# Designing an antibody Fv against a GyrI-like small molecule binding domain-containing protein from Methanophagales archaeon

Target sequence: MKLAESGEVKVKTTKPQEVAFAVHKGSYQKLGEVFGKLVQWMEENRYAIVGPSVTVCYNDPHTTPEEELVSECQFPVRKRR

Starting Fv, numbered sequentially along each chain: VH: QVQLQQSGPGLVKPSQTLSLTCTVAGGSVTDNTVYWSWIRQPAGKGLEWIGRILYKVNTDYNPSLKSRVTISVDTSKNQFSLRLSSVTAEDTAVYYCARMDRWASPAEGAMDVWGKGTTVTVSS VL: AIRMTQSPSSLSASVGDRVTITCQASQDIKDDLNWYQQKPGKAPKLLIYVADNLRTGVPSRFSGSGFGTDFTFTISSLQPEDIATYYCQQTYSKHHTFGQGTKLEIK

Computed backbone of the complex, before any changes:
């Protein structure tokens, strides 16, 4: 994978990818714990991580009260045998 | 690149508590996606897994040691520690700390970074 | 606890030989099996994870295979620097266990 240069803006199309995910309502300071629970769940359910983690931010942190922030933590996965 | 630096006393008297510390450099002990582990090896013998901690999520211990072992994290010093109570001569071994990072090793349980080891002797 | 039995406990081989070490689990562990190399006086070093995946930077003469209960570790052409003790480790259960080790020496 070739990363774009710093400050460079480009367009790309991503391929469909199965993810393990969890939705979080609240402070971004708690996201580490959400990712940790994802790791534990993937271990228990035999999913392998196949790429970098993703955080999806559904609302603007500059205009949304901290307790009402909605985010989604994802790991791209493949089911193991 | 993560490095693990071990510290702690090399001599402990029987019935006392063994306390060892592993300092994480180039990474964070509070990373909730990384297990931090302890393993030991008596002289001339094989490896024995002691336990692991995933910060604020989970702790797992070897059942044969479970009643005597505690693994904990000190976030201010970026360290994780092993306490083993009521030691006997059977606890004499080299003790290793290790990182189990799912990202650097996509398999569960692989320990890809190890400390250099601390020789601990339990002697009267 | 899941018991891991390595065979042989020790072996001696010549430079250039193909070396095979086996590891047997007391129950099905799928492919949750790792191989470590430990040189005298040093910490173990991860070579192979998930039965057959070679860690980046590990020489290609090392390989692993297996699924279920029977696993094989192979050095295709033994080198002098491969003198070490080799351990398998299962991670299928939350109580990880190691094999007893295989001590490899050069003739």
């Amino acid at each position: 994978m070739k990363l774009a240069e710093s400050g460079e803006v480009k367009v790309k199309t991503t391929k469909p990818q199965e993810v393990a995910f969890a939705v979080h309502k609240g402070s971004y300071q708690k996201l580490g714990e959400v990712f940790g629970k994802l790791v534990q769940w993937m271990e228990e359910n035999r999913y392998a991580i196949v790429g970098p983690s993703v955080t999806v931010c559904y609302n603007d942190p500059h205009t949304t009260p901290e307790e009402e922030l909605v985010s989604e933590c994802q790991f791209p996965v493949r089911k193991r045998r | 690149q993560v490095q693990l630096q071990q510290s702690g006393p090399g001599l402990v008297k029987p019935s006392q508590t063994l306390s060892l510390t592993c300092t994480v450099a180039g990474g964070s002990v509070t990373d909730n996606t990384v297990y931090w582990s302890w393993i030991r090896q008596p002289a001339g013998k094989g490896l024995e897994w002691i336990g692991r901690i995933l910060y604020k999520v989970n702790t797992d211990y070897n059942p044969s040691l479970k009643s005597r072992v505690t693994i904990s994290v000190d976030t201010s010093k970026n360290q994780f520690s092993l306490r083993l109570s009521s030691v006997t001569a059977e606890d004499t071994a080299v003790y290793y700390c290790a990182r189990m990072d799912r990202w650097a090793s996509p398999a569960e349980g692989a320990m890809d970074v190890w400390g250099k080891g601390t020789t601990v002797t339990v002697s009267s | 606890a899941i018991r891991m039995t390595q065979s042989p406990s020790s072996l001696s081989a010549s430079v250039g030989d193909r070396v095979t070490i086996t590891c047997q689990a007391s129950q099905d562990i799928k492919d949750d099996l790792n191989w470590y190399q430990q040189k005298p006086g040093k910490a173990p070093k991860l070579l192979i994870y998930v039965a057959d995946n070679l860690r980046t930077g590990v020489p290609s003469r090392f390989s692993g295979s297996g699924f279920g209960t029977d696993f094989t570790f192979t050095i295709s052409s033994l080198q002098p620097e491969d003198i070490a003790t080799y351990y398998c480790q299962q991670t299928y259960s939350k109580h990880h266990t190691f094999g007893q080790g295989t001590k490899l020496e050069i003739k």

Every structure and binding outcome here is a computed prediction, and none has been measured.

## Design 1: VH P106I + VL D32G

The VH P106I + VL D32G variant is predicted to be far less able to bind the target than the starting design, which remains the running best.

VH P106, in CDR-H3, only grazes target A48 and I49, whereas VL D32, in CDR-L1, forms salt bridges with target R46 and R80. The variant cannot be placed on the target with confidence. Losing the aspartate's charge is a plausible cause, but the paired edits cannot be separated here.

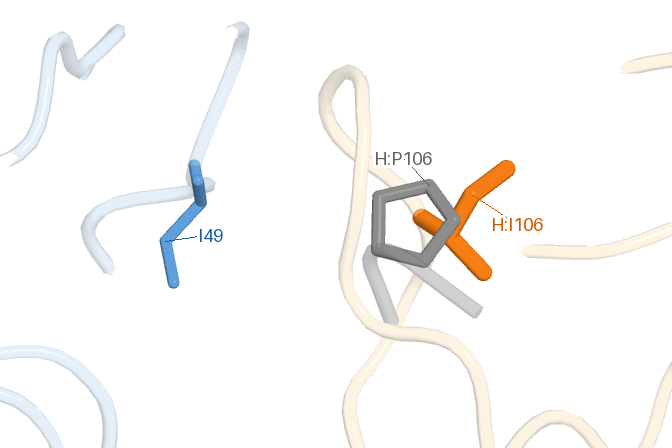
VH P106I is shown near target I49, with the old side chain gray, the new one orange and target residues blue. Dashes in these pictures mark polar contacts in a single prediction; the description keeps to bonds found in a majority of the models.

## Design 2: VL D32Q

With VL D32Q, the binder appears in the model to bind much less tightly, and the edit is dropped.

Glutamine can form hydrogen bonds, but it is longer than aspartate and has no charge to pair with target R46 and R80. Again, no reliable binding pose emerges. This suggests that the arginines want an acidic partner, and that losing D32 could be enough to explain design 1.

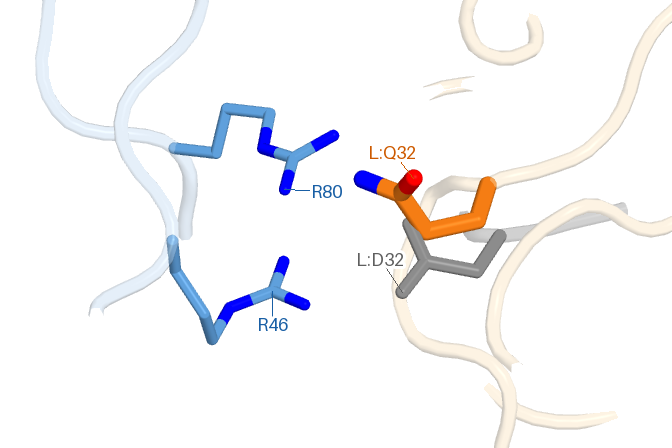
VL D32Q is shown with target R46 and R80.

## Design 3: VH L54T + VH K56R

VH L54T + VH K56R renders the binder neither more nor less potent in the prediction, so the running best stands.

In CDR-H2, VH L54 rests against target G36 and VH K56 against target E33. The shorter threonine makes no lasting contact, and the arginine only brushes target Q29 and E33. Meanwhile, VH N32 gains contacts with target G32 and G36, and VH T33 with target I49. Either the original contacts matter little or these gains offset them.

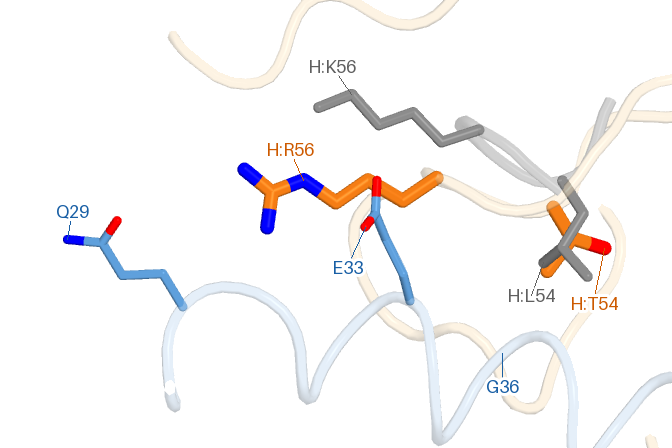
VH L54T and VH K56R are shown with target Q29, E33 and G36.

## Design 4: VL K30G

The computed effect of VL K30G on binding is strongly unfavorable, and the edit is discarded.

VL K30, in CDR-L1, lies against target R46. With glycine there, the model finds no dependable arrangement of the complex. Glycine removes the packing surface and frees the backbone, which may unsettle the loop that presents VL D31 and D32 to the target's arginines.

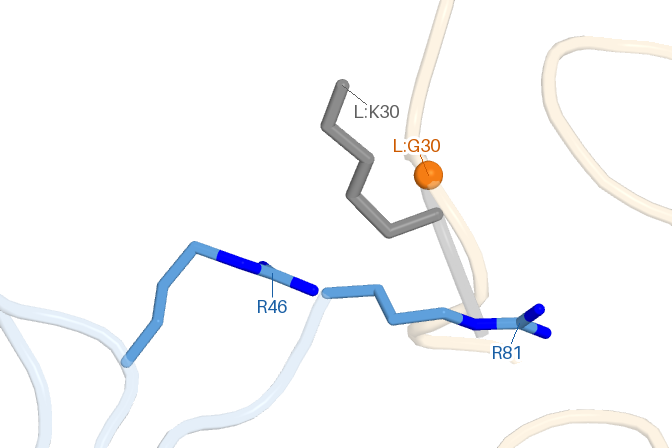
VL K30G is shown with target R46 and R81.

## Design 5: VH P106M

The effect of VH P106M on binding is predicted to be neutral, and the starting design stays the running best.

Methionine gives up the proline's faint contact with target A48 and I49, while VH E108 comes to rest on target A48. Position 106 seems peripheral, which further points to VL D32G as the likelier problem in design 1.

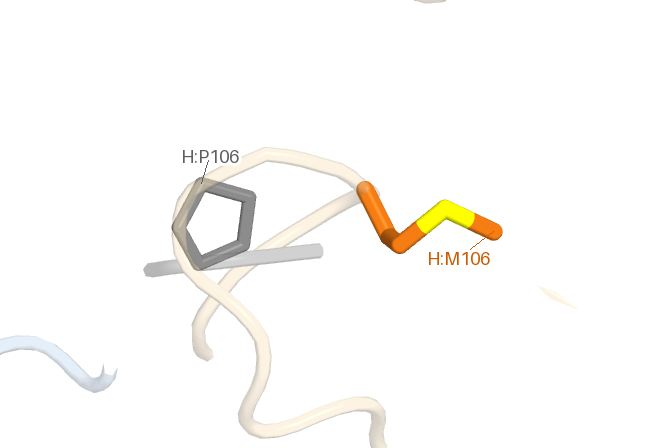
VH P106M is shown with the old binder laid onto the new pose and no target residue close enough to draw.

## Design 6: VH R102L + VL K30N

The VH R102L + VL K30N variant is predicted to be better able to bind the target. It becomes the running best, and both edits carry forward.

In CDR-H3, VH L102 keeps the arginine's packing against target V39 and I49, adds target E43, and forms a backbone-to-backbone hydrogen bond with target I49. VL N30 still lies against target R46 and also hydrogen bonds to the backbone of target R81, although VL D31 loses its salt bridge to target R80.

Leucine plausibly suits the nonpolar valine and isoleucine, while asparagine removes a positive charge beside the target's arginines. Either edit could account for the gain.

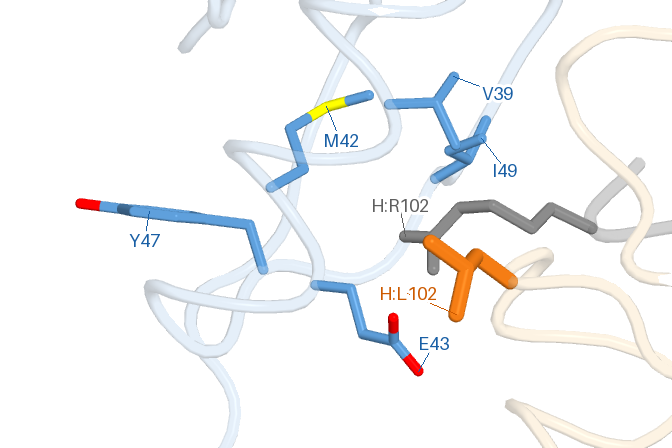
VH R102L is shown with target V39, M42, E43, Y47 and I49.

## Design 7: VH N32I + VH Y35G

With VH N32I + VH Y35G, the binder is expected to bind far less tightly than design 6, which remains the running best.

Both positions are in CDR-H1. VH N32 hydrogen bonds to the backbone of target G32 and packs against target F35 and G36, while VH Y35 touches and hydrogen bonds to target E43. Neither new side chain can form such bonds, and glycine may leave a cavity where the ring was. The variant has no trustworthy pose, and the blame cannot be divided.

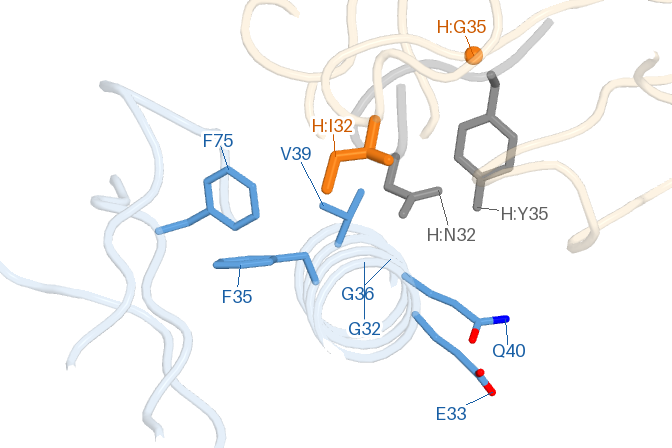
VH N32I and VH Y35G, laid onto the earlier design's pose, are shown with target G32, E33, F35, G36, V39, Q40 and F75.

## Design 8: VH A107P

VH A107P renders the binder less potent in the prediction and is not kept.

Neither alanine nor proline at this CDR-H3 position makes sustained contact with the target. Elsewhere, VH W103 gains contact with target P52, VH N32 loses target G32 and G36, and VH V57 loses target K37. Proline may constrain the loop unhelpfully, but the contacts give no clear explanation.

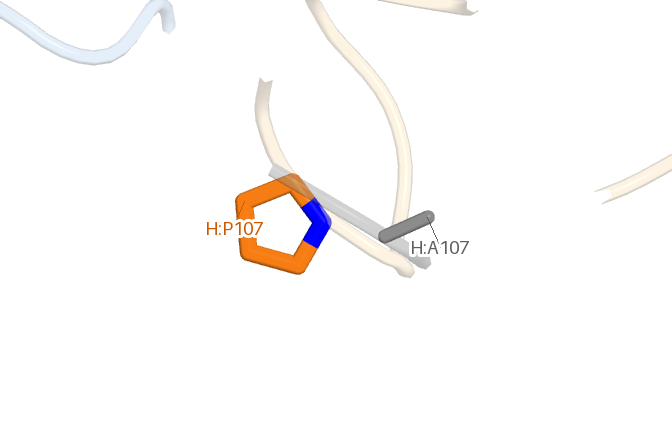
VH A107P is shown with no target residue close enough to draw.

## Design 9: VH A104F

The computed effect of VH A104F on binding is strongly unfavorable, so design 6 is still the running best.

VH A104, in CDR-H3, forms a backbone hydrogen bond with target I49, a strand residue. Phenylalanine keeps it and adds packing against target I49 and V50. However, VH L102 loses its own hydrogen bond and packing with target I49, and VH N32 loses its bond to target G32. The bulky ring probably gains its contacts by disturbing the loop's fit along the strand.

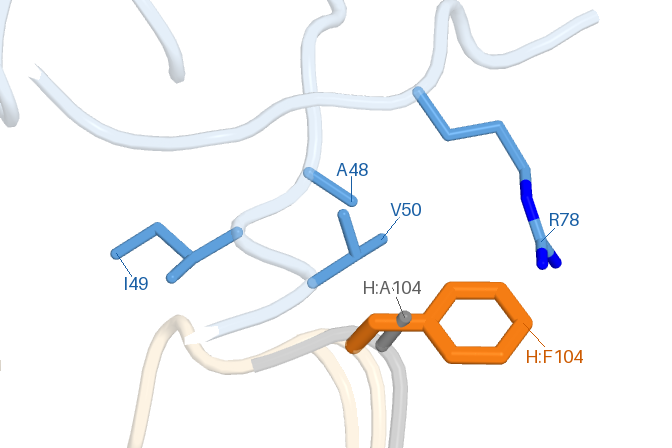
VH A104F is shown with target A48, I49, V50 and R78.

## Design 10: VH T33I

The effect of VH T33I on binding is predicted to be favorable, and this design becomes the running best.

Both threonine and isoleucine at this CDR-H1 position pack against target I49 and F75. Replacing a hydroxyl with more hydrocarbon probably matches these nonpolar partners better. VL D31 also gains packing against target R81.

The other shifts, at VH N32, V57 and W103, are the same as in design 8. Since that design has the opposite outcome, they are unlikely to decide either result.

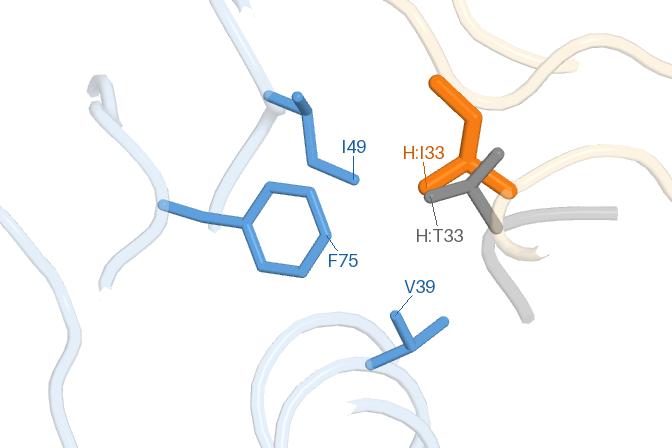
VH T33I is shown with target V39, I49 and F75.

## Design 11: VL D31T

The VL D31T variant is predicted to be less able to bind than design 10, and the aspartate stays.

VL D31, in CDR-L1, forms salt bridges with target R46 and R81, which the uncharged threonine only skims. VL N30 gains a hydrogen bond to target R46, apparently too little to compensate, and VH Y35 loses its packing against target E43. As at VL position 32, negative charge seems to matter, though the penalty here is milder.

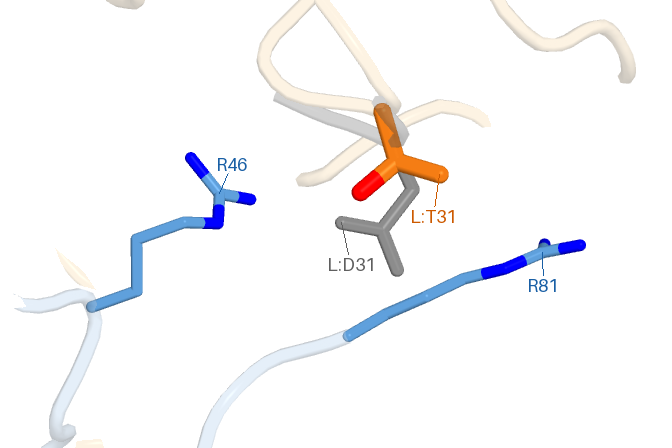
VL D31T is shown with target R46 and R81.

## Design 12: VH Y35F + VH A104V

With VH Y35F + VH A104V, the binder appears in the model to bind less tightly, and neither edit is kept.

VH F35 packs against target V39 and E43 but lacks the hydroxyl that hydrogen bonds to E43. VH V104 keeps the backbone bond to target I49 and adds packing against target A48, V50 and R78. Across the interface, VL D31 loses its salt bridge to target R46 and its packing against target R81. The extra packing may not repay the lost polar interactions, though neither edit is isolated.

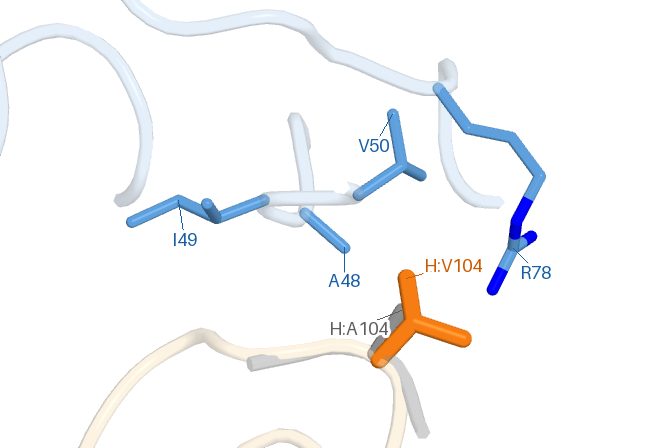
VH A104V is shown with target A48, I49, V50 and R78.

## Design 13: VH W103N + VL N30Y

VH W103N + VL N30Y renders the binder more potent in the prediction. Both edits carry forward in the new running best.

In CDR-H3, VH W103 lies across target V50, G51 and P52, whereas asparagine only grazes target I49, V50 and G51. VL Y30 keeps the packing against target R46 but gives up the asparagine's contacts with target R81. VL D31 regains its salt bridge to target R80.

That salt bridge may help, as may an aromatic ring beside an arginine. The contacts do not show which edit is responsible, but the tryptophan's packing is evidently dispensable in this pair.

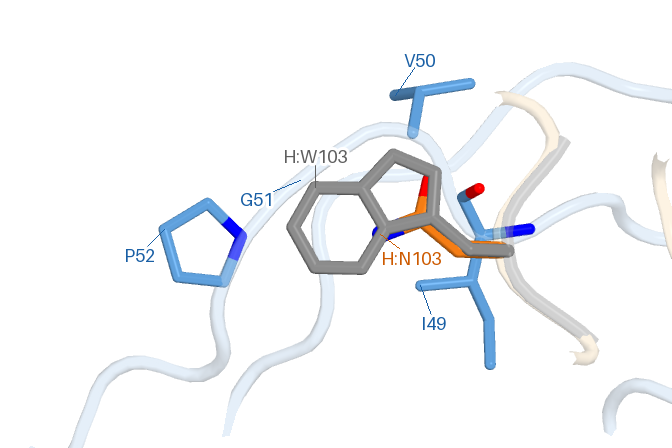
VH W103N is shown with target I49, V50, G51 and P52.

## Design 14: VH I33F

The computed effect of VH I33F on binding is strongly unfavorable, and design 13 remains the running best.

Phenylalanine keeps contact with target F75 but trades target I49 for F35 and V39. VH Y35 loses its hold on target E43, and VH A104 loses its backbone bond to target I49, despite a new salt bridge between VH K56 and target E33. The ring is probably too large for this spot and displaces neighboring contacts.

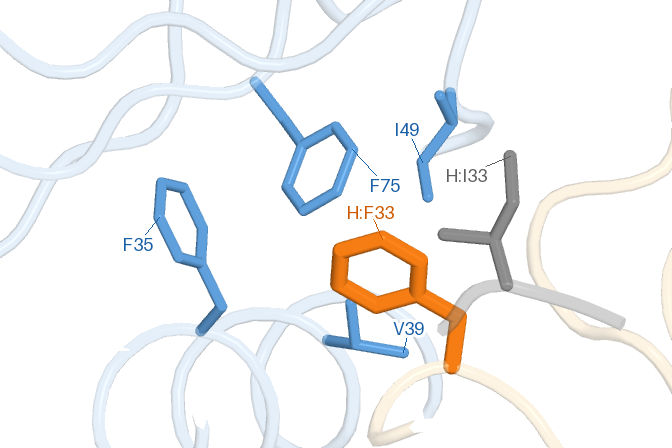
VH I33F is shown with target F35, V39, I49 and F75.

## Design 15: VH A104T

The effect of VH A104T on binding is predicted to be neutral, so the running best keeps its alanine.

Threonine preserves the hydrogen bond to target I49, which needs only the backbone. A modest side chain seems to fit where phenylalanine does not. Because threonine is close to valine in size, this hints, without proving, that VH Y35F is the costlier edit in design 12.

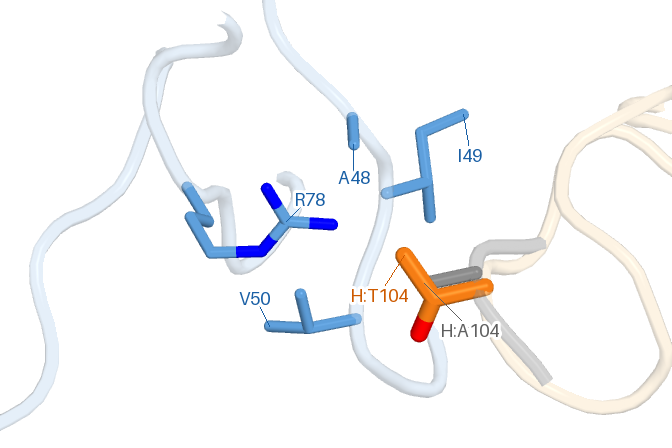
VH A104T is shown with target A48, I49, V50 and R78.

## Design 16: VH I33V + VL D52E

The VH I33V + VL D52E variant is predicted to be about as able to bind as design 13, and it is not carried forward.

VH V33 packs against target I49 and F75, as isoleucine does. In CDR-L2, VL E52 retains the aspartate's salt bridge to target R81, though VL D31 stops packing against that arginine. Each edit preserves its side chain's chemistry, which likely explains the tolerance.

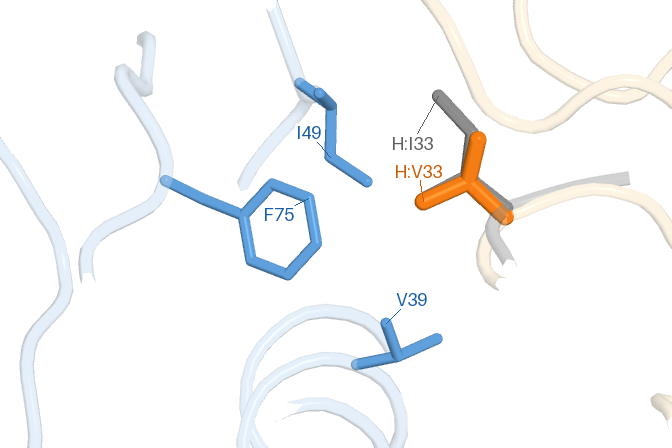
VH I33V is shown with target V39, I49 and F75.

## Design 17: VH L102A + VH N103S

With VH L102A + VH N103S, the binder is expected to bind much less tightly, and the running best is unchanged.

VH L102 packs against target E43, while alanine only brushes target V39 and I49. VH S103 retains just a faint contact with target I49. The binder shifts on the target: VH I33 and A104 lose their contacts with target I49, and VH Y35 stops packing against target E43. Leucine's bulk may be bracing the interface, although the serine could also contribute.

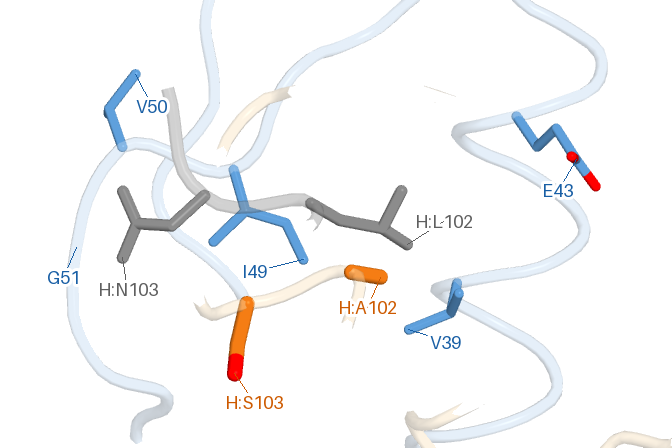
VH L102A and VH N103S are shown with target V39, E43, I49, V50 and G51.

## Design 18: VH R52W + VH L102K

VH R52W + VH L102K renders the binder far less potent in the prediction, and both edits are dropped.

VH R52, in CDR-H2, forms a salt bridge with target E43, and VH L102 packs against the same glutamate. The variant yields no credible pose. Tryptophan removes the charge pairing and adds bulk, while lysine brings a charge near target V39 and I49. The starting design accommodates arginine at VH position 102, so R52W is the likelier cause, though this remains an inference.

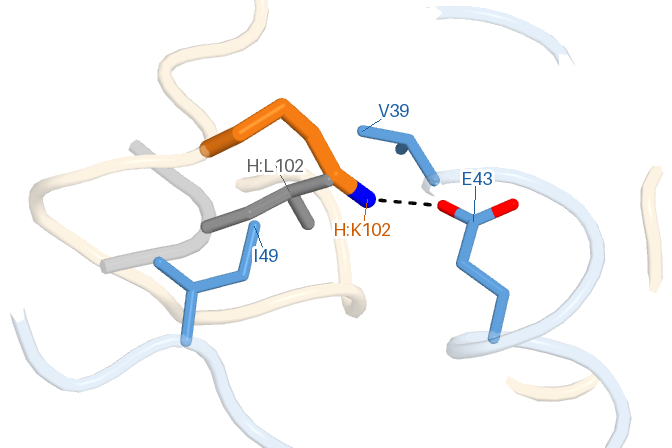
VH L102K is shown with target V39, E43 and I49.

## The final design and what this target wants

Design 13 is the best overall. It differs from the start by VH T33I + VH R102L + VH W103N + VL K30Y, has a confidently modelled interface, and is predicted to bind far better.

Final sequence: VH: QVQLQQSGPGLVKPSQTLSLTCTVAGGSVTDNIVYWSWIRQPAGKGLEWIGRILYKVNTDYNPSLKSRVTISVDTSKNQFSLRLSSVTAEDTAVYYCARMDLNASPAEGAMDVWGKGTTVTVSS VL: AIRMTQSPSSLSASVGDRVTITCQASQDIYDDLNWYQQKPGKAPKLLIYVADNLRTGVPSRFSGSGFGTDFTFTISSLQPEDIATYYCQQTYSKHHTFGQGTKLEIK

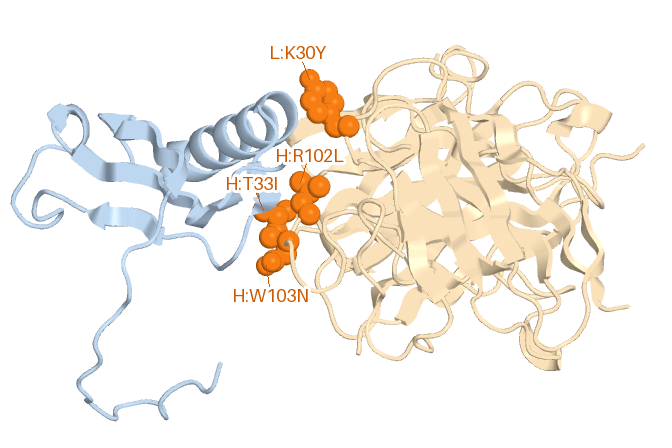
The final complex is shown with the target pale blue, the binder pale orange and the side chains that differ from the start as orange spheres.

The predictions favor acidic residues facing target R46, R78, R80 and R81. VL D31 and D32 have the most direct support, while VL D52 and VH E108 supply further salt bridges. VL position 30 appears to need a side chain to lie against target R46, but not a positive charge.

At target I49 and F75, the predictions favor a medium-sized aliphatic residue at VH position 33: isoleucine, or probably valine. VH position 104 suits a small residue such as alanine or threonine, with its backbone bonded to target I49. Around target E43, they favor keeping the charge of VH R52, the hydroxyl of VH Y35 and the packing of VH L102, although that evidence comes from paired edits.

The changes to avoid, on these predictions, are neutralizing VL D31 or D32, glycine at VL position 30, phenylalanine at VH position 33 or 104, and proline at VH position 107. Added packing is not expected to help when it comes at the expense of the salt bridges and hydrogen bonds that position the binder.